The binder covers a surface where a helix of the target, a bacterial plasmid stabilization protein, lies beside a stretch of β-strand. Arginine and lysine side chains give this surface a positive charge, with nonpolar groups set among them. The binder, an 86-residue miniprotein, meets it with its second and third helices.

Target sequence: MKILFSKKAEKYLASLPPRIALHILDRIQKIPEGDIKPLSGRKGEYRLRMGKYRVLFFIEKEDIYVVKIDTRGDIYKH

Starting binder: MKRFIALLDKAKTADEAFNIYLENIDRPYEEDVEAMFKALKGSPKGKGKSDEELRDEAEMEVTAEWNMIEKYLMRLVARLKALENQ

Co-folded model of the target and the binder:
């Protein structure tokens, strides 16, 4: 199992305090554990939630692809 | 979340401050939004607004509260790190 990050997700993590970024990374590595829901109408796309943080990802061939990370509670509207 | 800021103020090191914050970051966000929604709906601010409008406002307010707490955390961490280097 590999975890791959989009350029936007990498940039966002780099902008966070390192301790917070490491916490988010630890929870991503524990997928499918955590507060995860599939996105309606989007095949294979999921959302992992930690407080205000959202991790949008998809799974392909047992690999996890992190599409973006943000802090908005309305990730479903984007 | 004045109670949460009071907990952060008890931290004696930057690492302790982060631990306090991060222990609370995993709680379900939808539960916070639902609690805020109910508070807004039962208040004068909710008069004349639809449930959809109040949920949007609740989401914005919960996010703003977490943003404020994290900003406070980072200021606290900076002060604690300065003391640790002295």
């Amino acid at each position: 199992m590999k975890i791959l990050f989009s350029k936007k997700a990498e940039k966002y993590l780099a902008s966070l305090p390192p301790r917070i970024a490491l916490h988010i990374l630890d929870r991503i590595q524990k997928i499918p554990e955590g507060d995860i829901k599939p996105l309606s109408g989007r095949k294979g796309e999921y959302r992992l939630r930690m407080g205000k943080y959202r991790v949008l990802f998809f799974i392909e061939k047992e690999d996890i692809y992190v599409v973006k990370i943000d802090t908005r509670g309305d990730i479903y509207k984007h | 979340m004045k109670r949460f800021i009071a907990l952060l103020d008890k931290a004696k090191t930057a690492d302790e401050a982060f631990n306090i914050y991060l222990e609370n970051i995993d709680r379900p966000y939808e539960e916070d939004v639902e609690a805020m929604f109910k508070a807004l709906k039962g208040s004068p601010k909710g008069k004349g607004k639809s449930d959809e409008e109040l949920r949007d406002e609740a989401e914005m307010e919960v996010t703003a509260e977490w943003n404020m707490i994290e900003k406070y955390l980072m200021r606290l961490v900076a002060r604690l790190k300065a003391l640790e280097n002295q």

All structures and effects described here are computed by modelling the complex, and none is measured. Each variant mutates the working design, the best binder up to that point, and is compared with it.

The first variant combines F18→L, L22→P, E30→A and E59→M. Binder F18 and L22 pack on the target helix around R19 and I20, E30 forms salt bridges with target R47 and R49, and E59 has no steady partner. Predicted affinity decreases, and the variant is dropped. No reliable pose emerges. Proline may disrupt the second helix, but the lost packing and charge pairing could matter too.

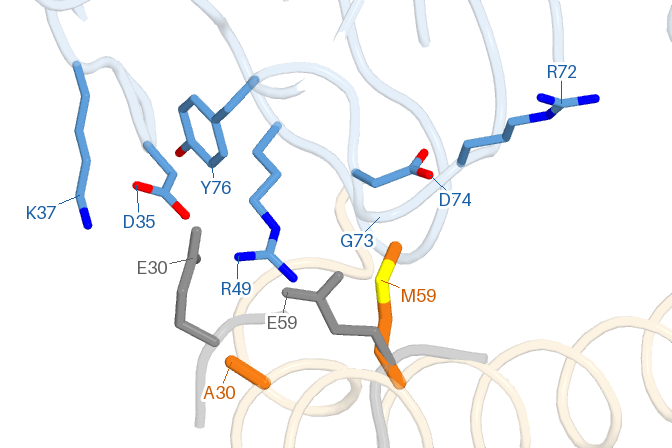
E30→A and E59→M laid onto the earlier pose near target D35, R49 and R72, with old side chains gray, new ones orange and target residues blue. Each close-up shows one of several predicted models, with close polar atoms joined by dashes; a bond that most other predictions lack is treated as absent in the text.

Y29→F removes the hydroxyl from a second-helix ring that rests on target R49. The mutation is predicted to strengthen binding and enters the working design. F29 now lies against target G51 and K52, and binder T63 also reaches K52, although I25 and W66 lose some packing. Glycine leaves the backbone exposed, and a wholly nonpolar ring may settle there more easily.

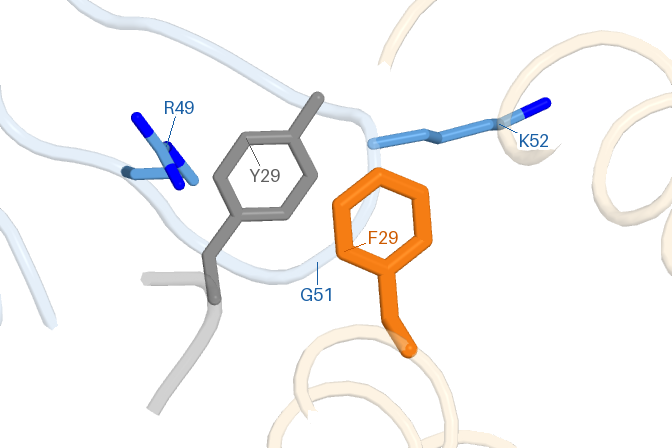
Y29→F, with the old binder laid onto the new pose, beside target R49, G51 and K52.

D26→N neutralizes a second-helix aspartate that pairs with target R27 and hydrogen-bonds to the backbone of target G51. Predicted binding is essentially unchanged, so D26 stays. Asparagine gives up the salt bridge but keeps the backbone bond, suggesting that a small polar group matters more here than charge.

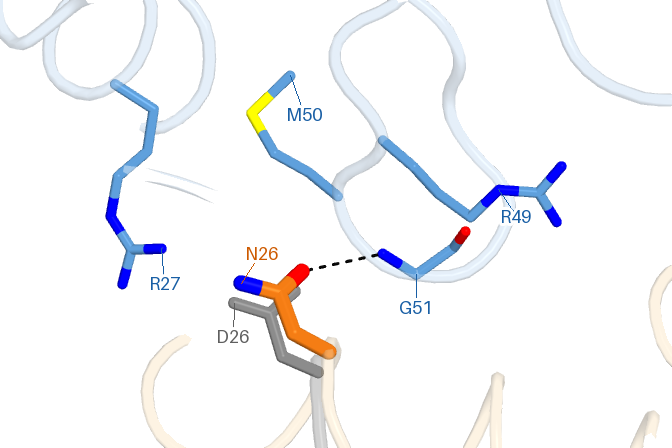
D26→N near target R27, M50 and G51.

In the third helix, T63→D puts a charge where threonine packs on target K52 and R72. Predicted affinity holds about level, and the mutation is not kept. D63 forms a salt bridge with target R54, while binder F29 leaves G51 and K52 and other packing shifts. These gains and losses may cancel.

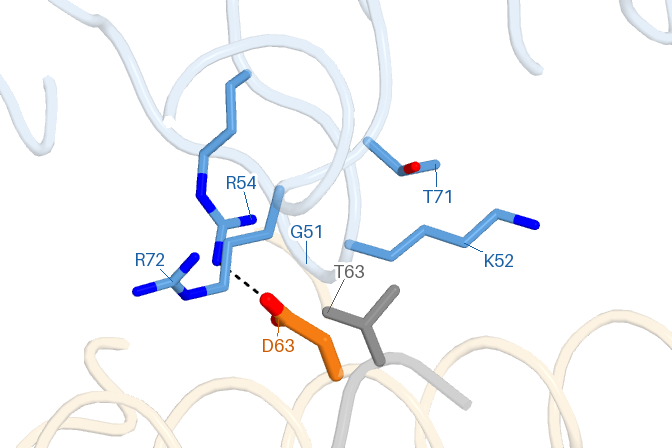
T63→D among target K52, R54 and R72.

E59→R reverses the charge of a third-helix glutamate that now pairs with target R49. There is no clear predicted gain or loss, and E59 remains. The arginine finds no lasting partner, and binder F29 loses its packing while I25 and D26 gain some. That salt bridge appears dispensable in this setting.

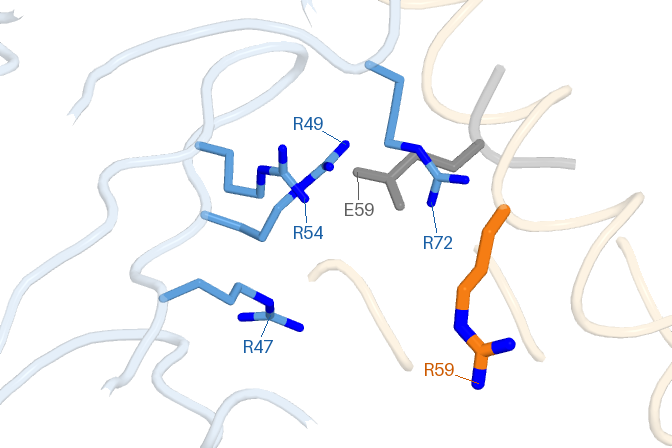
E59→R near target R47, R49, R54 and R72.

I25→M, D26→S, F29→N and M74→I are made together. Binder I25 touches target Y53, D26 holds R27 and G51, F29 covers G51 and K52, and M74 rests on P17. The set is predicted to weaken binding greatly and is discarded. The complex has no dependable pose. Replacing the F29 ring with a small amide is one plausible cause, but no mutation is isolated.

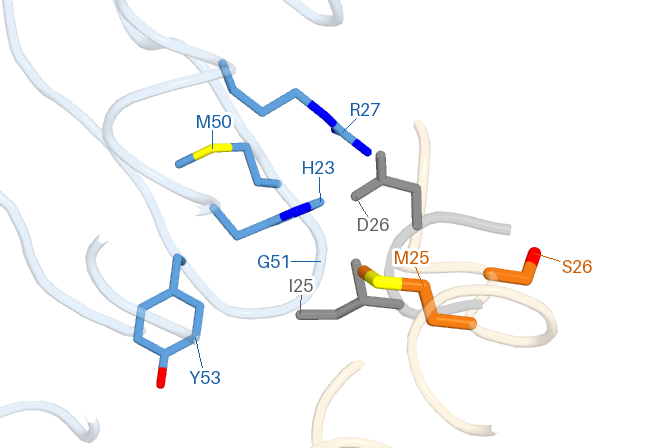
I25→M and D26→S laid onto the earlier pose near target H23, R27, G51 and Y53.

N19→L, L22→R and D26→P all fall in the second helix. N19 hydrogen-bonds to target R19, L22 packs on target I20 and H23, and D26 links R27 and G51. A large predicted loss follows, with no trustworthy pose, and the working design stands. Arginine brings positive charge to an already positive surface, and proline lacks the backbone NH that a helix needs. Either could be responsible.

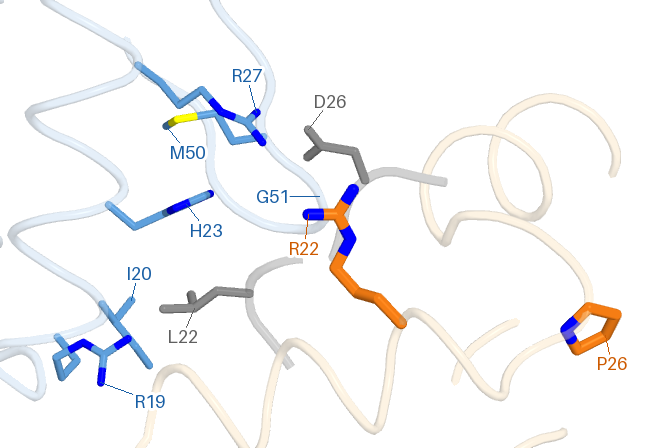
L22→R and D26→P laid onto the earlier pose near target I20, H23, R27 and G51.

E70→P replaces a third-helix glutamate that packs on target I20, pairs with K52 and hydrogen-bonds to Y53. Predicted affinity decreases sharply, so E70 is retained. The binder can no longer be placed with confidence. Proline cannot supply those polar bonds and probably distorts the helix as well.

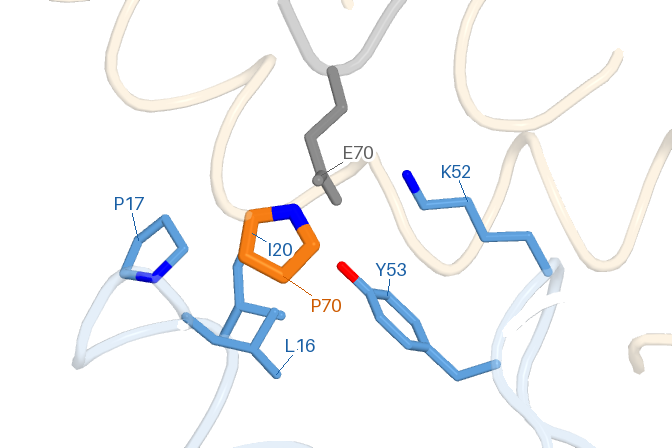
E70→P laid onto the earlier pose near target I20, K52 and Y53.

The next variant carries D15→S, Y21→L and E70→T. Binder D15 pairs with target R19, Y21 only grazes I20 and K52, and E70 sits among I20, K52 and Y53. Predicted binding is greatly reduced, and these mutations are left behind. Again the pose is uncertain. Losing acidic partners for both R19 and K52 is a likely explanation, though their shares cannot be separated.

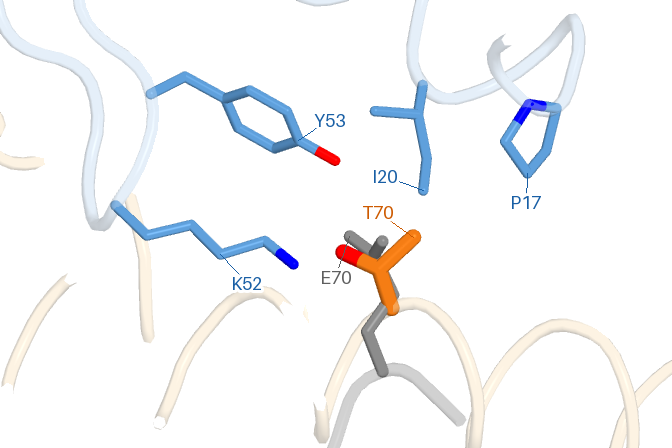
E70→T laid onto the earlier pose near target P17, I20, K52 and Y53.

E59→Q swaps the glutamate paired with target R49 for its neutral amide. This is predicted to weaken binding, and E59 is kept. Q59 just brushes target R72, binder D56 loses its salt bridge to R72, and F29 slips off K52. Since arginine was tolerated at position 59, lost negative charge alone cannot account for the result, and the contacts leave the difference unresolved.

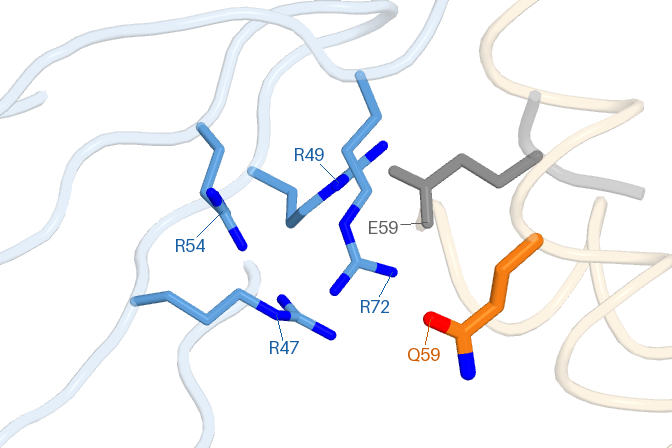
E59→Q near target R49, R54 and R72.

D15→N makes a similar swap in the second helix, where aspartate pairs with target R19. Predicted affinity decreases, so D15 stays. No convincing pose remains. Because asparagine has nearly the same shape as aspartate, the charge is probably what counts here.

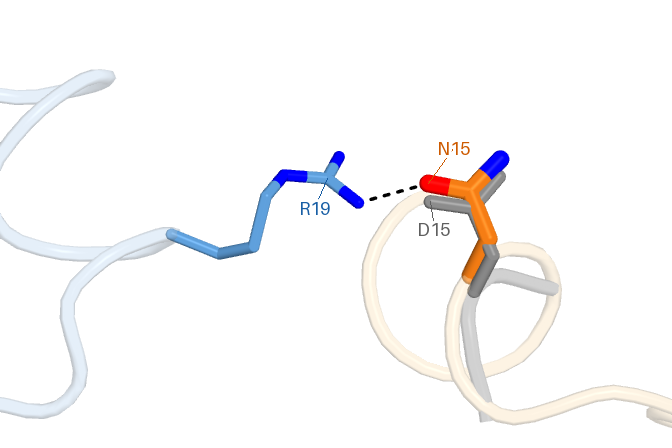
D15→N beside target R19.

D26→Y places a large ring where aspartate contacts target R27 and the G51 backbone. The predicted loss is large, and the variant is set aside without a reliable pose. Given that asparagine was tolerated, the trouble is more likely bulk or loss of the backbone hydrogen bond than loss of charge.

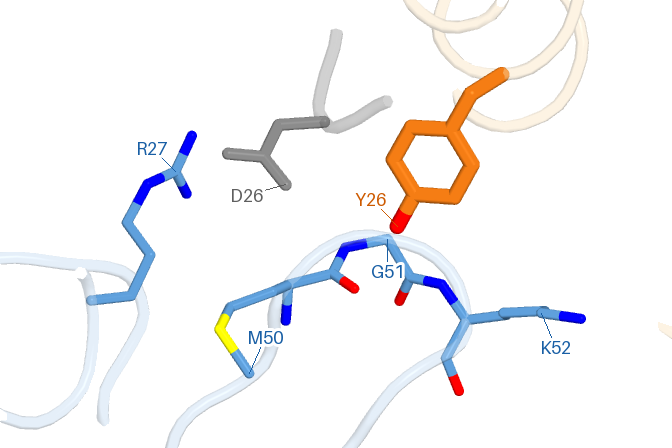
D26→Y laid onto the earlier pose near target R27, M50, G51 and K52.

I25→M, T63→V and W66→F come next. Binder I25 touches target Y53, T63 packs on K52 and R72, and W66 scarcely reaches K52. Predicted binding is improved, and all three join the working design. M25 spreads over target H23, M50 and Y53, and its backbone hydrogen-bonds to that of G51. V63 keeps the threonine's contacts, and F66 packs on G51 and K52 as F29 leaves K52. A flexible methionine and a smaller ring may fit this patch more closely, though the credit belongs to the set.

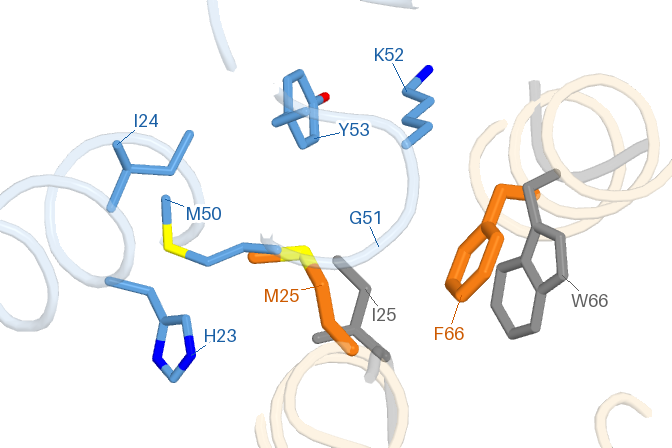
I25→M and W66→F against target H23, M50, G51, K52 and Y53.

F18→M, M25→V, D56→R and E59→D span both contacting helices. F18 packs on target R19, M25 covers H23, M50 and Y53, D56 pairs with R72, and E59 pairs with R49 while touching R72. The combination brings a predicted loss and is not adopted. M18 still meets R19, but the short V25 only skims H23 and G51, and neither R56 nor D59 has a steady partner. Thinner packing and lost salt bridges may both contribute.

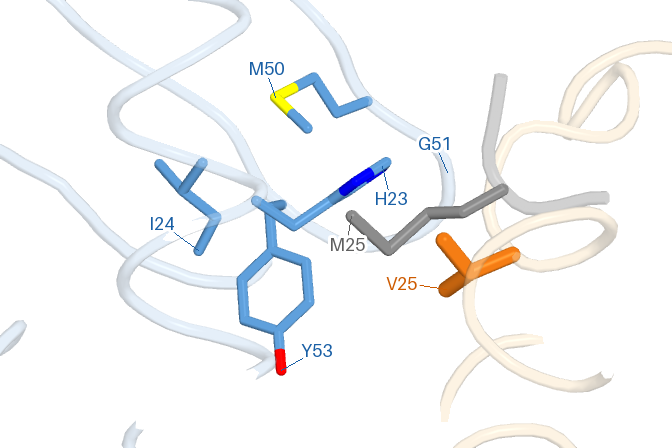
M25→V near target H23, M50, G51 and Y53.

D15→E, D56→E and E59→V alter the binder acids paired with target R19, R72 and R49, respectively. Predicted affinity falls steeply, and the working design is kept. No pose is secure enough to interpret. The new glutamates preserve charge but may overshoot their partners, while valine removes a charge and is poorly suited to a helix.

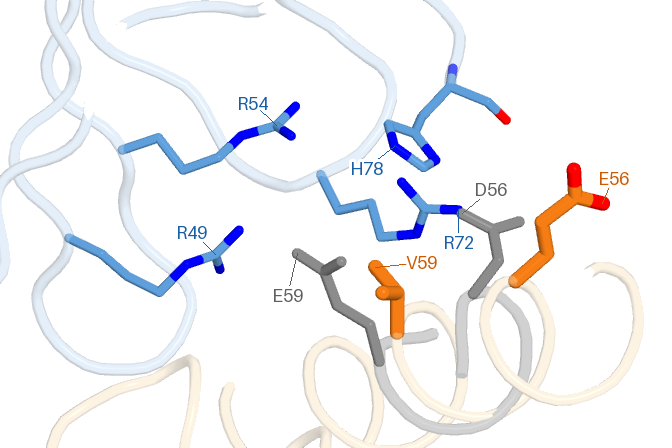
D56→E and E59→V laid onto the earlier pose near target R49, R54 and R72.

D15→E returns with N19→L, D26→M and F29→L. Binder D15 and N19 both engage target R19, D26 here bonds with H23 and R27, and F29 packs on R49 and G51. These mutations are predicted to weaken binding severely and are dropped. The pose is again unreliable. Removing polar partners from the target helix could explain this. D15→E appears in both of these heavy losses, but is never tested alone.

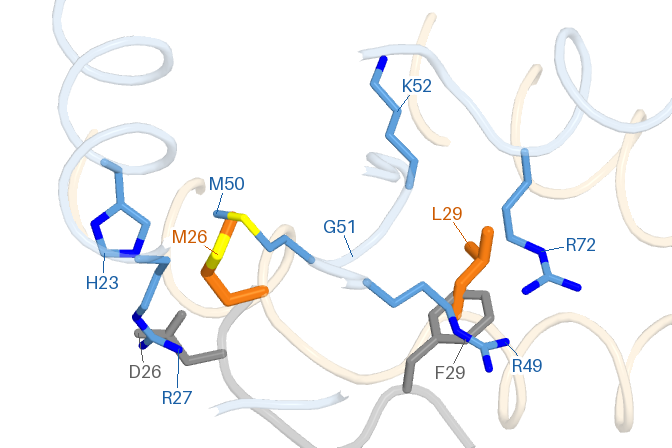
D26→M and F29→L near target H23, R27, R49 and G51.

Another variant joins L22→F, P28→L, L40→I and N67→D. Binder L22 packs on target I20 and H23, N67 hydrogen-bonds to K52, and P28 and L40 make no steady contact. Predicted affinity increases greatly, and this becomes the working design. F22 extends the packing to target R19, and D67 forms a salt bridge with K52. Binder D26 regains the G51 backbone and touches M50, while M25 trades H23, Y53 and its backbone bond for packing on G51. The broader ring and added charge are plausible contributors. L28 and I40 stay off the target, though removing a proline might steady the second helix.

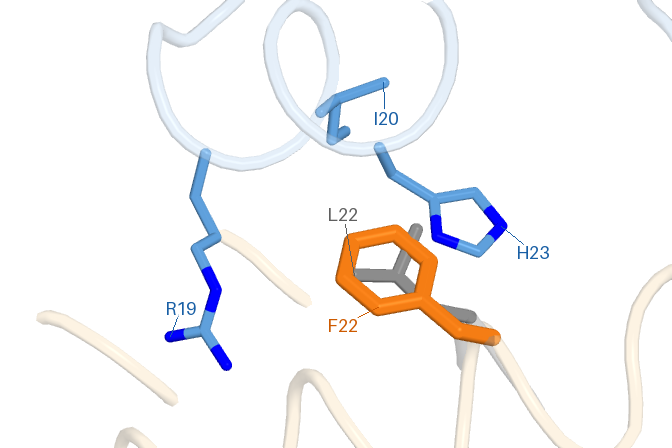
L22→F against target R19, I20 and H23.

F18→D puts an acid in place of the second-helix ring that packs on target R19. Predicted binding is sharply reduced, so F18 is retained. D18 still touches R19 and even forms a salt bridge with it, but binder F22 loses R19, and M25 moves from M50 and G51 to Y53. With D15 already serving this arginine, a second acid is probably worth less than the ring's nonpolar cover.

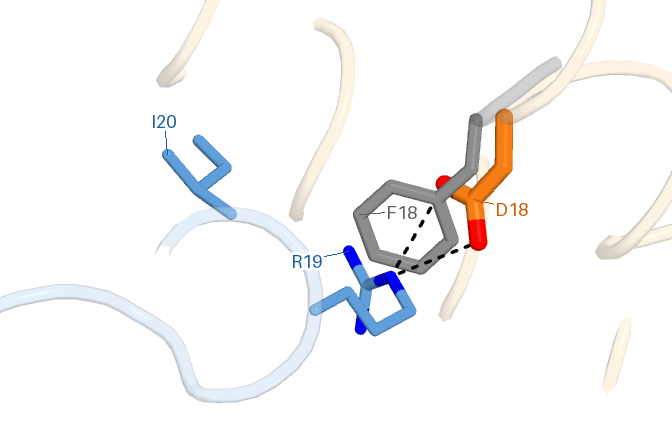
F18→D beside target R19 and I20.

The best design overall carries L22→F, I25→M, P28→L, Y29→F, L40→I, T63→V, W66→F and N67→D. It has a confidently modelled interface and is predicted to bind far more strongly than the starting binder.

Final binder: MKRFIALLDKAKTADEAFNIYFENMDRLFEEDVEAMFKAIKGSPKGKGKSDEELRDEAEMEVVAEFDMIEKYLMRLVARLKALENQ

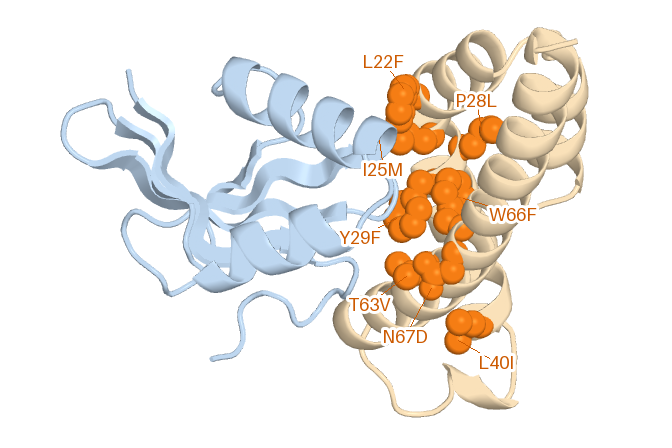
The final complex, with the target pale blue, the binder pale orange and side chains that differ from the start as orange spheres.

Against this target, the predictions favor nonpolar packing bordered by well-placed acids. On the target helix, they favor binder rings at 18 and 22 covering R19, I20 and H23, with aspartate at 15 paired to R19. Over target M50, G51 and K52, they favor methionine at 25, phenylalanine at 29 and 66, and a small polar residue at 26 that can bond to the G51 backbone. Binder D67 and E70 pair with target K52, and E70 also reaches Y53. E30 and E59 meet target R49, although the need for charge at 59 is unclear, and V63 and M74 add packing on T71 and P17. Support is most direct at positions 15, 18, 26, 29 and 70, which were changed singly.

The predictions argue against introducing proline into the contacting helices, placing a bulky ring at 26, neutralizing D15, or trading the ring at 18 for an acid. Even on this positive surface, an extra salt bridge is not expected to help when it costs good packing.